Side-chain changes in a nanobody directed at an SRPBCC family protein

The starting design is a 124-residue nanobody with no reliably defined position on its target, an SRPBCC family protein from Actinomycetota. All structures here are computed models, and the binding outcomes drawn from them are predictions rather than measurements.

Target sequence: MVRPLCGCGRDSGQYRVPVIRVEVSREYPTTTAAAFDYITDPANWPDYWPDLIRVETPERSWAEPGDEMRLRMRFMRSEVVMQMALDRLVPAQVVEYHSRQDGMPELRHERHWEQRDNGFRYRIAVSYEPRPGAKGFFDRVLVRRGVKKALTRTLDNLESRLT

Starting nanobody sequence: QVKLEESGGGLVQAGGSLRLSCAASERTSSLQAMAWFRQAPGAEREFVAVISWSDGSTYYADSVKGRFTISRDNAKVTVYLQMNNLKREDTAVYFCAVILGGDGLAVFLMYYYWGQGTQVTVSS

The two are predicted to dock like this:
């Protein structure tokens, strides 16, 4: 078996597929509080989220665990709906949420604000379980690359916003 | 649209070798991978091998592992399939595929573009 057994335990289904994690980070010259307020305000998401057309639930809040948002995203000639649910929010420190799109595994998202001498380090990550078979190769290799590109582009867009 | 030009098929005796080539008409930032599929008479198209365009990692169907090798030439946007120790059950039309993927959170939406296919016939 090539998958790790650590922390998994054993049951009748036996082995867990390793979670794929993509993480990027960048330092910005603003305070964690100012960056947090900007980044987590849904009104600002279209300014920096790659390919976001609009927040379809603009009347909703994004502040408490269980809060939900629906986003319309552009993909080439098509649109996709992403549904998000907030799992954890600690002001100026961490946001965790998960998202679903048709035909995709659930994505788990982490965003961390880490204080630095001249600003903060913004660390963002996406995790998911690969699908079985040949789709698993696509999830481990092709999807991972696409997610890393999307997260990196998010960090690029924030450079002009967090100054 | 991406156009694909396959070549290298033909008639070969069992135990022999062939090398297939497939050139894509254009390089695009959406290119994620190139792959080979095959379709035997009366069967559904089946996966053979894939190579990631970014890092060159590969994956093979169990039926061809150890016998087939997929490789690429990045500059020519060309994928190759070296087929060794060919068997009668390898007889099929081999299709090249280009796999394009989106950016952002829609990354799981993949488009396949297919070539016209090239015939591989393995005689006993």
């Amino acid at each position: 078996m090539v998958r790790p057994l650590c922390g998994c335990g054993r049951d009748s289904g036996q082995y867990r597929v390793p979670v794929i994690r993509v993480e990027v980070s960048r330092e910005y010259p603003t305070t964690t509080a100012a960056a947090f307020d900007y980044i987590t305000d849904p009104a600002n998401w279209p300014d920096y989220w790659p390919d976001l057309i609009r927040v379809e639930t603009p009347e909703r809040s994004w502040a408490e665990p269980g809060d939900e948002m629906r986003l319309r995203m552009r993909f080439m000639r098509s649109e996709v709906v992403m549904q998000m649910a907030l799992d954890r929010l600690v002001p100026a420190q961490v946001v965790e949420y998960h998202s679903r799109q048709d035909g995709m595994p659930e994505l788990r998202h982490e965003r961390h604000w880490e204080q630095r001498d001249n600003g903060f380090r913004y660390r963002i990550a996406v995790s998911y379980e690969p699908r079985p078979g040949a789709k698993g190769f696509f999830d481990r290799v092709l999807v991972r690359r696409g997610v890393k590109k999307a997260l990196t582009r998010t960090l690029d867009n924030l450079e002009s916003r967090l100054t | 649209q991406v156009k694909l030009e396959e070549s290298g098929g033909g008639l070969v005796q069992a135990g022999g070798s062939l090398r297939l080539s497939c050139a894509a008409s254009e390089r695009t930032s959406s290119l994620q991978a190139m792959a080979w599929f095959r379709q035997a008479p009366g069967a559904e198209r089946e996966f053979v091998a894939v190579i990631s365009w970014s890092d060159g990692s590969t994956y093979y169907a169990d039926s061809v592992k150890g016998r087939f090798t997929i490789s690429r030439d990045n500059a020519k946007v060309t994928v190759y399939l070296q087929m060794n120790n060919l068997k009668r059950e390898d007889t099929a039309v081999y299709f090249c595929a280009v796999i394009l993927g989106g950016d952002g959170l829609a990354v799981f939406l993949m488009y396949y573009y297919w070539g016209q296919g090239t015939q591989v016939t393995v005689s006993s």

Residues are numbered sequentially along each chain, not by an antibody scheme. Every change is made in the binder, whose variable loops are CDR1, CDR2 and CDR3.

Trial 1. Two CDR3 changes come together, aspartate 103 to proline and phenylalanine 108 to histidine, at positions with no assignable contacts. Their predicted effect on binding is essentially nil. The variant also lacks a settled pose, and the starting design is retained.

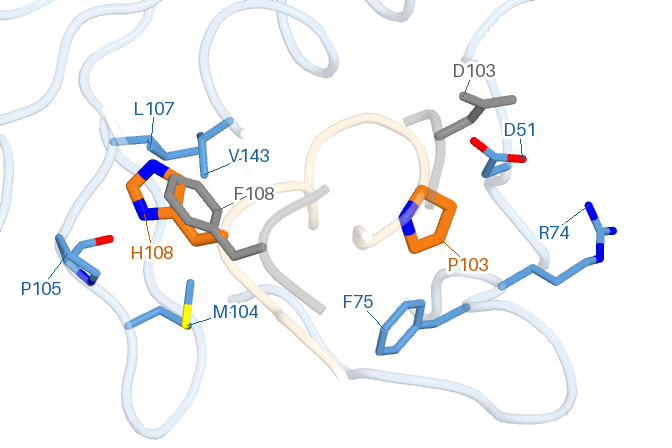
Aspartate 103 to proline and phenylalanine 108 to histidine, with old side chains gray, new ones orange, and target residues, including Asp51, Phe75 and Met104, blue. In every panel, a dashed line is a polar contact in that particular model; the discussion ignores those that don't recur across predictions.

Trial 2. Tyrosine 59 to phenylalanine removes a hydroxyl in CDR2, while leucine 105 to methionine makes a CDR3 side chain more flexible. By the model's reckoning, the variant binds about as well as the starting design. Its placement remains uncertain, and neither change is kept.

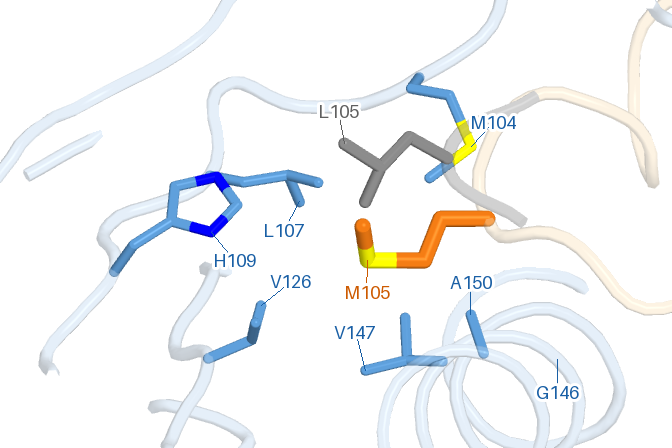
Leucine 105 to methionine, with target residues including Met104, Val147 and Ala150.

Trial 3. Valine 107 to tryptophan adds bulk to CDR3, and leucine 109 to serine removes some nearby. Computed affinity is on par with that of the starting design. No dependable contacts emerge, and both changes are set aside.

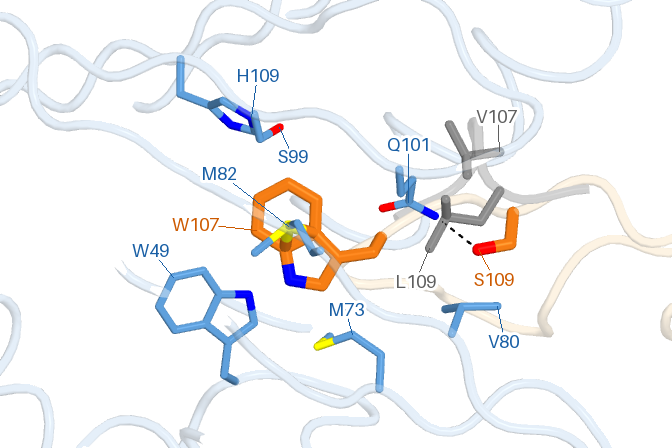
Valine 107 to tryptophan and leucine 109 to serine, with the old binder overlaid on the new pose near target Trp49, Met73 and Gln101.

Trial 4. Leucine 31 to glutamate puts a negative charge at a hydrophobic CDR1 position. This binder is expected to hold the target about as tightly as the starting design. Without a trustworthy pose, no partner can be named for the glutamate, and leucine stays.

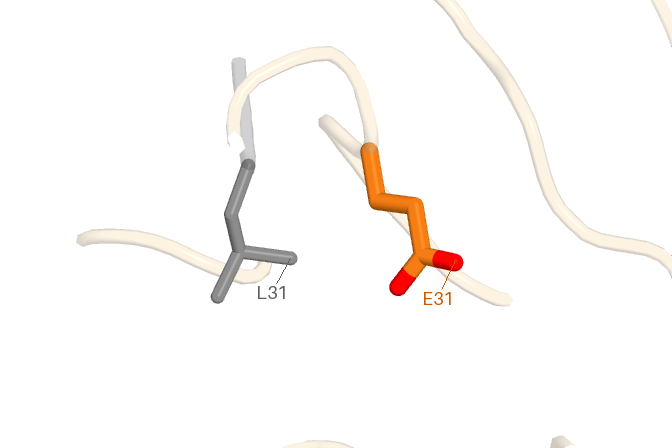
Leucine 31 to glutamate, with no target residue near enough to draw.

Trial 5. Serine 54 to glutamine in CDR2 and glycine 102 to histidine in CDR3 enlarge two small residues. The pair is predicted to be detrimental and is dropped. Neither design is placed securely enough for contacts to explain the loss.

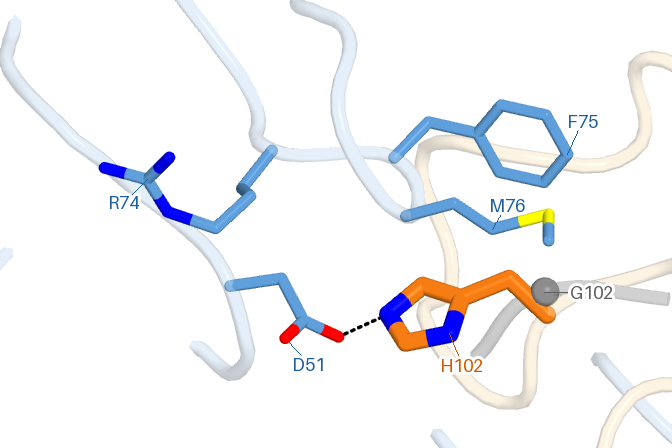
Glycine 102 to histidine, with target Asp51, Arg74, Phe75 and Met76.

Trial 6. Aspartate 103 to glutamate lengthens an acidic side chain in CDR3, and phenylalanine 108 to leucine trades a ring for an aliphatic group. Together they do almost nothing to predicted binding. The pose is still unresolved, and the starting design remains the best design so far.

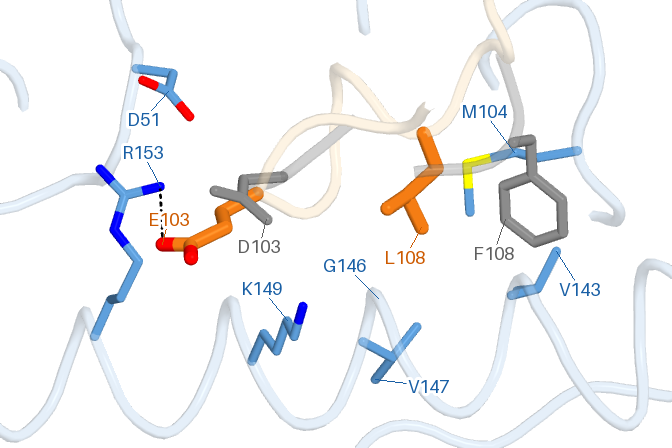
Aspartate 103 to glutamate and phenylalanine 108 to leucine, with target residues including Asp51, Val143 and Arg153.

Trial 7. Glutamine 32 to glutamate in CDR1 is combined with leucine 109 to asparagine in CDR3; neither old residue has established contacts. The model reckons this variant a stronger binder, and both changes are carried forward. The nanobody now takes a defined pose, in which its Glu32 rests against target Leu142 and forms salt bridges with target Arg145 and Lys149. These basic residues lie about one helical turn apart, so a single carboxylate can reach both. Binder Asn109 only grazes target Asp102 and Gly103, making charge pairing the likelier source of the gain, although the changes are not tested separately.

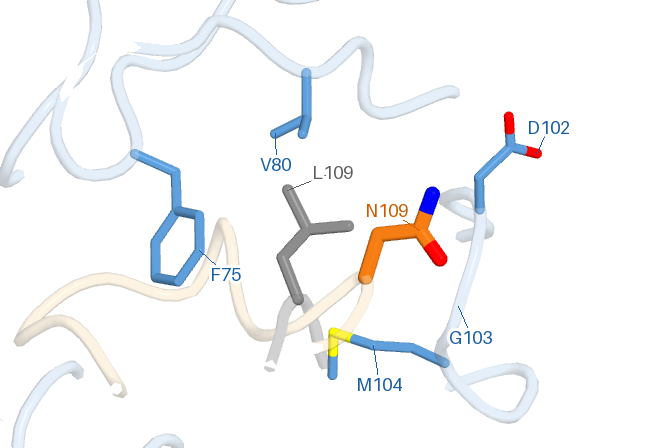
Leucine 109 to asparagine, with target residues including Phe75, Asp102 and Gly103.

Trial 8. The changes are tyrosine 59 to asparagine and leucine 105 to histidine. The CDR2 tyrosine lies against target Gly133, Ala134 and Phe137, and the CDR3 leucine against target Trp49 and Ala150. Computed affinity falls far below that of the best design so far, and the pair is discarded. The defined pose is lost, plausibly because more polar side chains suit these nonpolar patches poorly, though either change could be responsible.

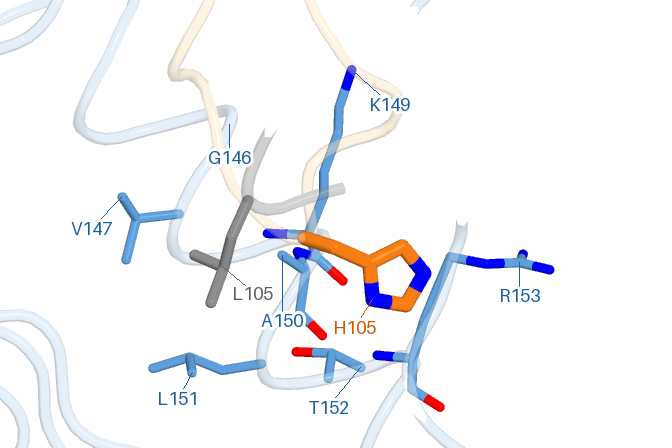
Leucine 105 to histidine, with the variant overlaid on the earlier pose near target Val147, Ala150 and Arg153.

Trial 9. Tyrosine 111 to arginine replaces a CDR3 ring that contacts target Phe75 and Met76. The variant is expected to bind about as avidly as the best design so far and is not adopted. Arg111 keeps only the Met76 contact, while binder Ala106 meets target Phe75 and binder Phe108 reaches target Leu107. The gains and the loss may roughly cancel.

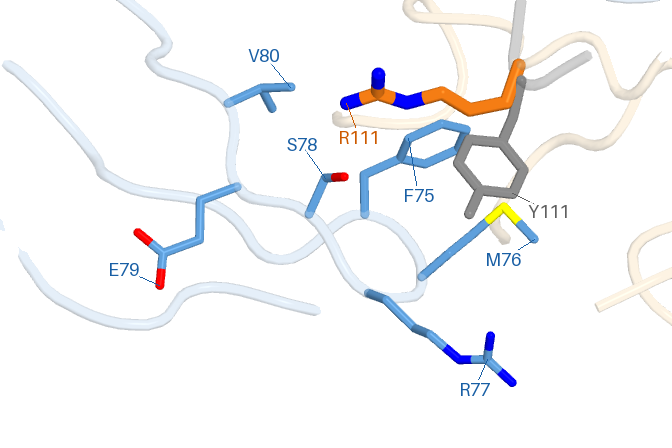
Tyrosine 111 to arginine, with target residues Phe75 through Val80.

Trial 10. Aspartate 103 to asparagine and phenylalanine 108 to isoleucine alter CDR3 residues that touch target Arg153 and Leu142, respectively. The prediction finds the pair inconsequential, and it is not kept. Asn103 stays against Arg153 and adds a backbone hydrogen bond with it, while Ile108 meets target Gln101, Met104 and Val143. Similar size at one position and preserved hydrophobicity at the other may explain the tolerance.

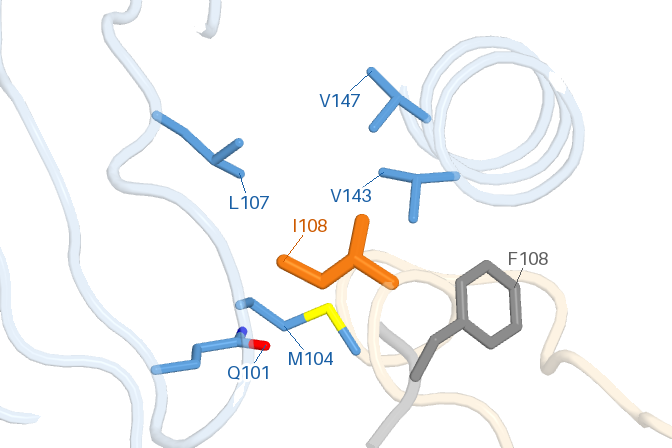
Phenylalanine 108 to isoleucine, with the old binder overlaid on the new pose near target Gln101, Met104 and Val143.

Trial 11. Serine 52 to proline affects a CDR2 residue that only brushes target Phe137 and Val141. The change reduces predicted binding and is rejected. The binder can no longer be placed reliably. Since the serine makes so little contact, the cause may be loop shape: proline restricts the backbone and lacks an amide hydrogen to donate.

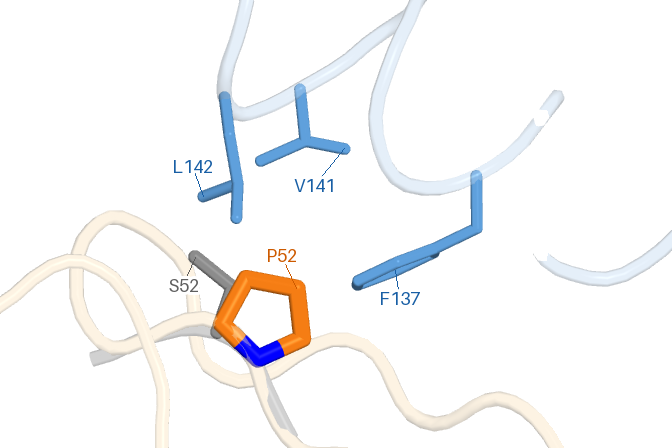
Serine 52 to proline, with the variant overlaid on the earlier pose near target Phe137, Val141 and Leu142.

Trial 12. Serine 30 to asparagine in CDR1 accompanies tyrosine 113 to glutamate in CDR3. The serine lightly touches target Met76, and the tyrosine has no consistent target partner. In the model, the variant binds more strongly than the best design so far and takes its place. Asn30 is just as marginal against Met76, and Glu113 likewise finds no lasting partner, so the contacts do not explain the gain.

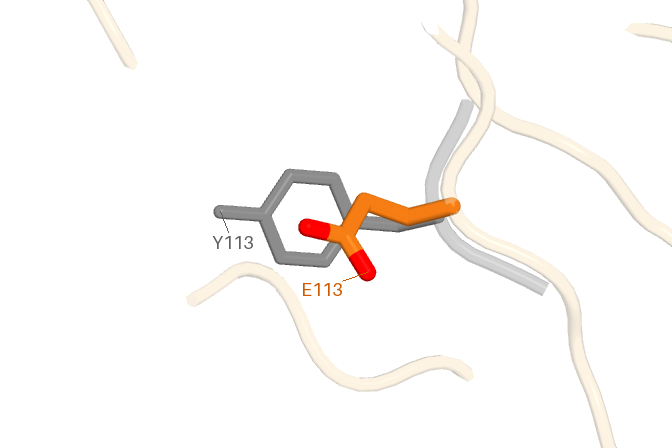
Tyrosine 113 to glutamate, with no target residue within drawing range.

Trial 13. Tyrosine 111 to arginine is tried again on the updated design, where the ring rests on target Phe75. Computed affinity improves greatly, and the change is carried forward. Arg111 contacts both Phe75 and Met76 of the target, despite the like charge of target Arg77 nearby. Binder Leu105 gains contacts with target Trp49, Pro50 and Met73, while binder Val50 leaves target Phe138 and binder Ser54 loses its hydrogen bond to target Arg145. Better seating of CDR3 may outweigh these losses. The contrast with trial 9 suggests that the benefit depends on binder Asn30, Glu113 or both.

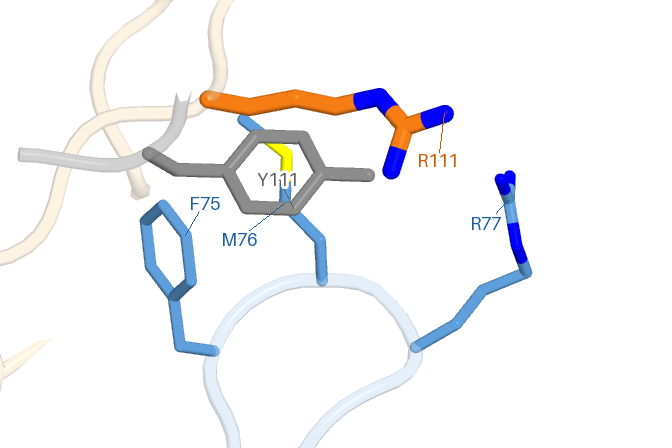
Tyrosine 111 to arginine, with target Phe75, Met76 and Arg77.

Trial 14. Glutamate 32 to tyrosine is paired with asparagine 109 to leucine, a return to the starting residue. The glutamate bridges target Arg145 and Lys149, and the asparagine by now touches target Phe75 and hydrogen-bonds to target Gln101. This binder is expected to bind far less avidly and is discarded. Tyr32 lies along target Leu142, Arg145 and Gly146, and Leu109 against target Phe75 and Val80. Binder Ser29 and Leu31 gain backbone hydrogen bonds to target Lys149 and Arg145, respectively, while binder Leu105 trades target Pro50 and Met73 for Ala150. The new contacts apparently cannot replace the lost ones, though the cost cannot be divided between the changes.

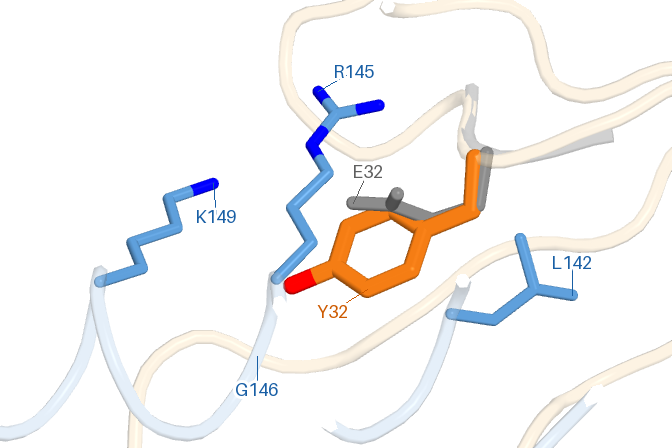
Glutamate 32 to tyrosine, with target Leu142, Arg145, Gly146 and Lys149.

Trial 15. Isoleucine 99 to tryptophan enlarges a CDR3 residue in glancing contact with target Leu142. The computed verdict is strongly detrimental, and isoleucine stays. No settled pose remains, perhaps because the indole cannot fit without displacing the loop; light contact need not mean spare room.

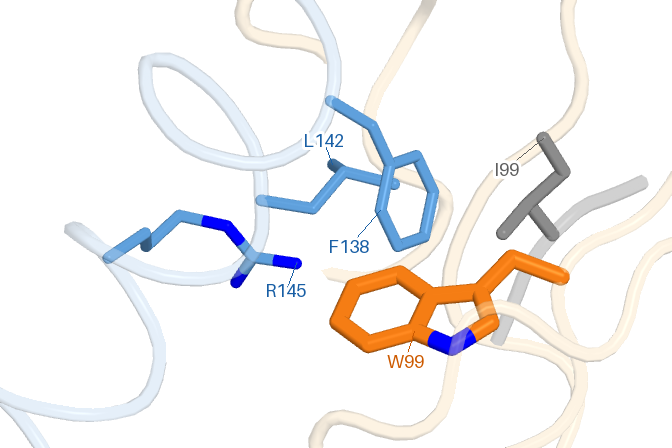
Isoleucine 99 to tryptophan, with target Phe138, Leu142 and Arg145.

Trial 16. Methionine 110 to glycine removes a CDR3 side chain that sits against target Phe138 and Leu142. The change sharply reduces predicted binding and is not kept. Gly110 makes no persistent target contact, and the loop's other contacts shift. Binder Leu105 exchanges target Pro50 and Met73 for Ala150, binder Val107 replaces binder Phe108 against target Met104, and binder Leu100 reaches target Met76. Lost hydrophobic contact and a looser backbone probably both contribute.

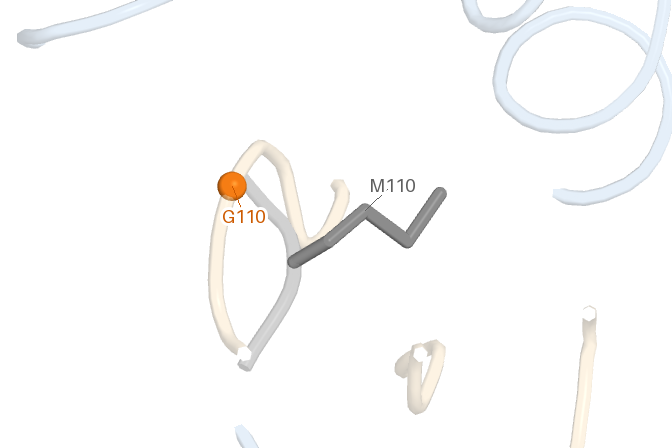
Methionine 110 to glycine, with the old binder overlaid on the new pose and no target residue close enough to show.

Trial 17. Aspartate 103 to arginine reverses the charge of a CDR3 residue that skims target Pro50, Asp51 and Arg153. By the model's reckoning, the variant is a far weaker binder, and aspartate is retained. Arg103 lies against the similarly charged target Arg153, and binder Leu105 loses target Pro50 and Met73. Because neutral asparagine is tolerated in trial 10, albeit alongside another change, repulsion or added bulk is a likelier cause than loss of the acid.

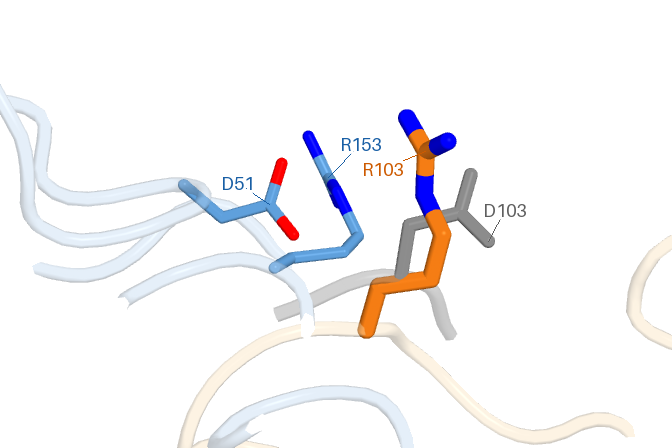
Aspartate 103 to arginine, with target Asp51 and Arg153.

The best design overall comes from trial 13. It carries serine 30 to asparagine, glutamine 32 to glutamate, leucine 109 to asparagine, tyrosine 111 to arginine and tyrosine 113 to glutamate. Its interface is modelled with confidence, and its predicted binding is far better than that of the starting design.

Final nanobody sequence: QVKLEESGGGLVQAGGSLRLSCAASERTSNLEAMAWFRQAPGAEREFVAVISWSDGSTYYADSVKGRFTISRDNAKVTVYLQMNNLKREDTAVYFCAVILGGDGLAVFNMRYEWGQGTQVTVSS

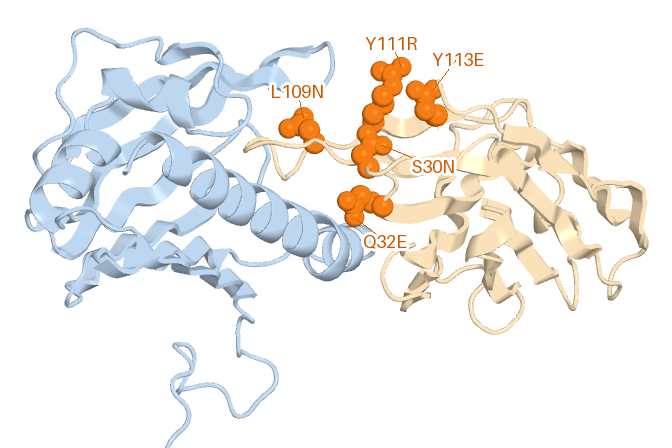
The whole final complex, with the target pale blue, the binder pale orange and the side chains that differ from the start as orange spheres.

Against this target, the predictions favor broad hydrophobic contact through CDR3. Binder Leu105 covers target Trp49, Pro50 and Met73; binder Val107 meets target Val143, Gly146 and Val147; binder Phe108 sits among target Met104, Pro105, Leu107, Tyr128 and Val143; and binder Met110 lies on target Phe138 and Leu142. Isoleucine appears tolerable at binder position 108. Outside CDR3, binder Phe47, Val50 and Tyr59 supply aromatic and aliphatic surface around target Ala134 and Phe137.

The predictions also favor an acid at binder position 32, facing target Arg145 and Lys149, together with an amide at position 109 that can hydrogen-bond to target Gln101. Arginine at binder position 111, against target Phe75 and Met76, is favored once binder Asn30 and Glu113 are present. They disfavor binders with proline at 52, a bulky ring at 99, arginine at 103 or glycine at 110, as well as paired polar replacements at 59 and 105 and the joint loss of the acid at 32 and the amide at 109.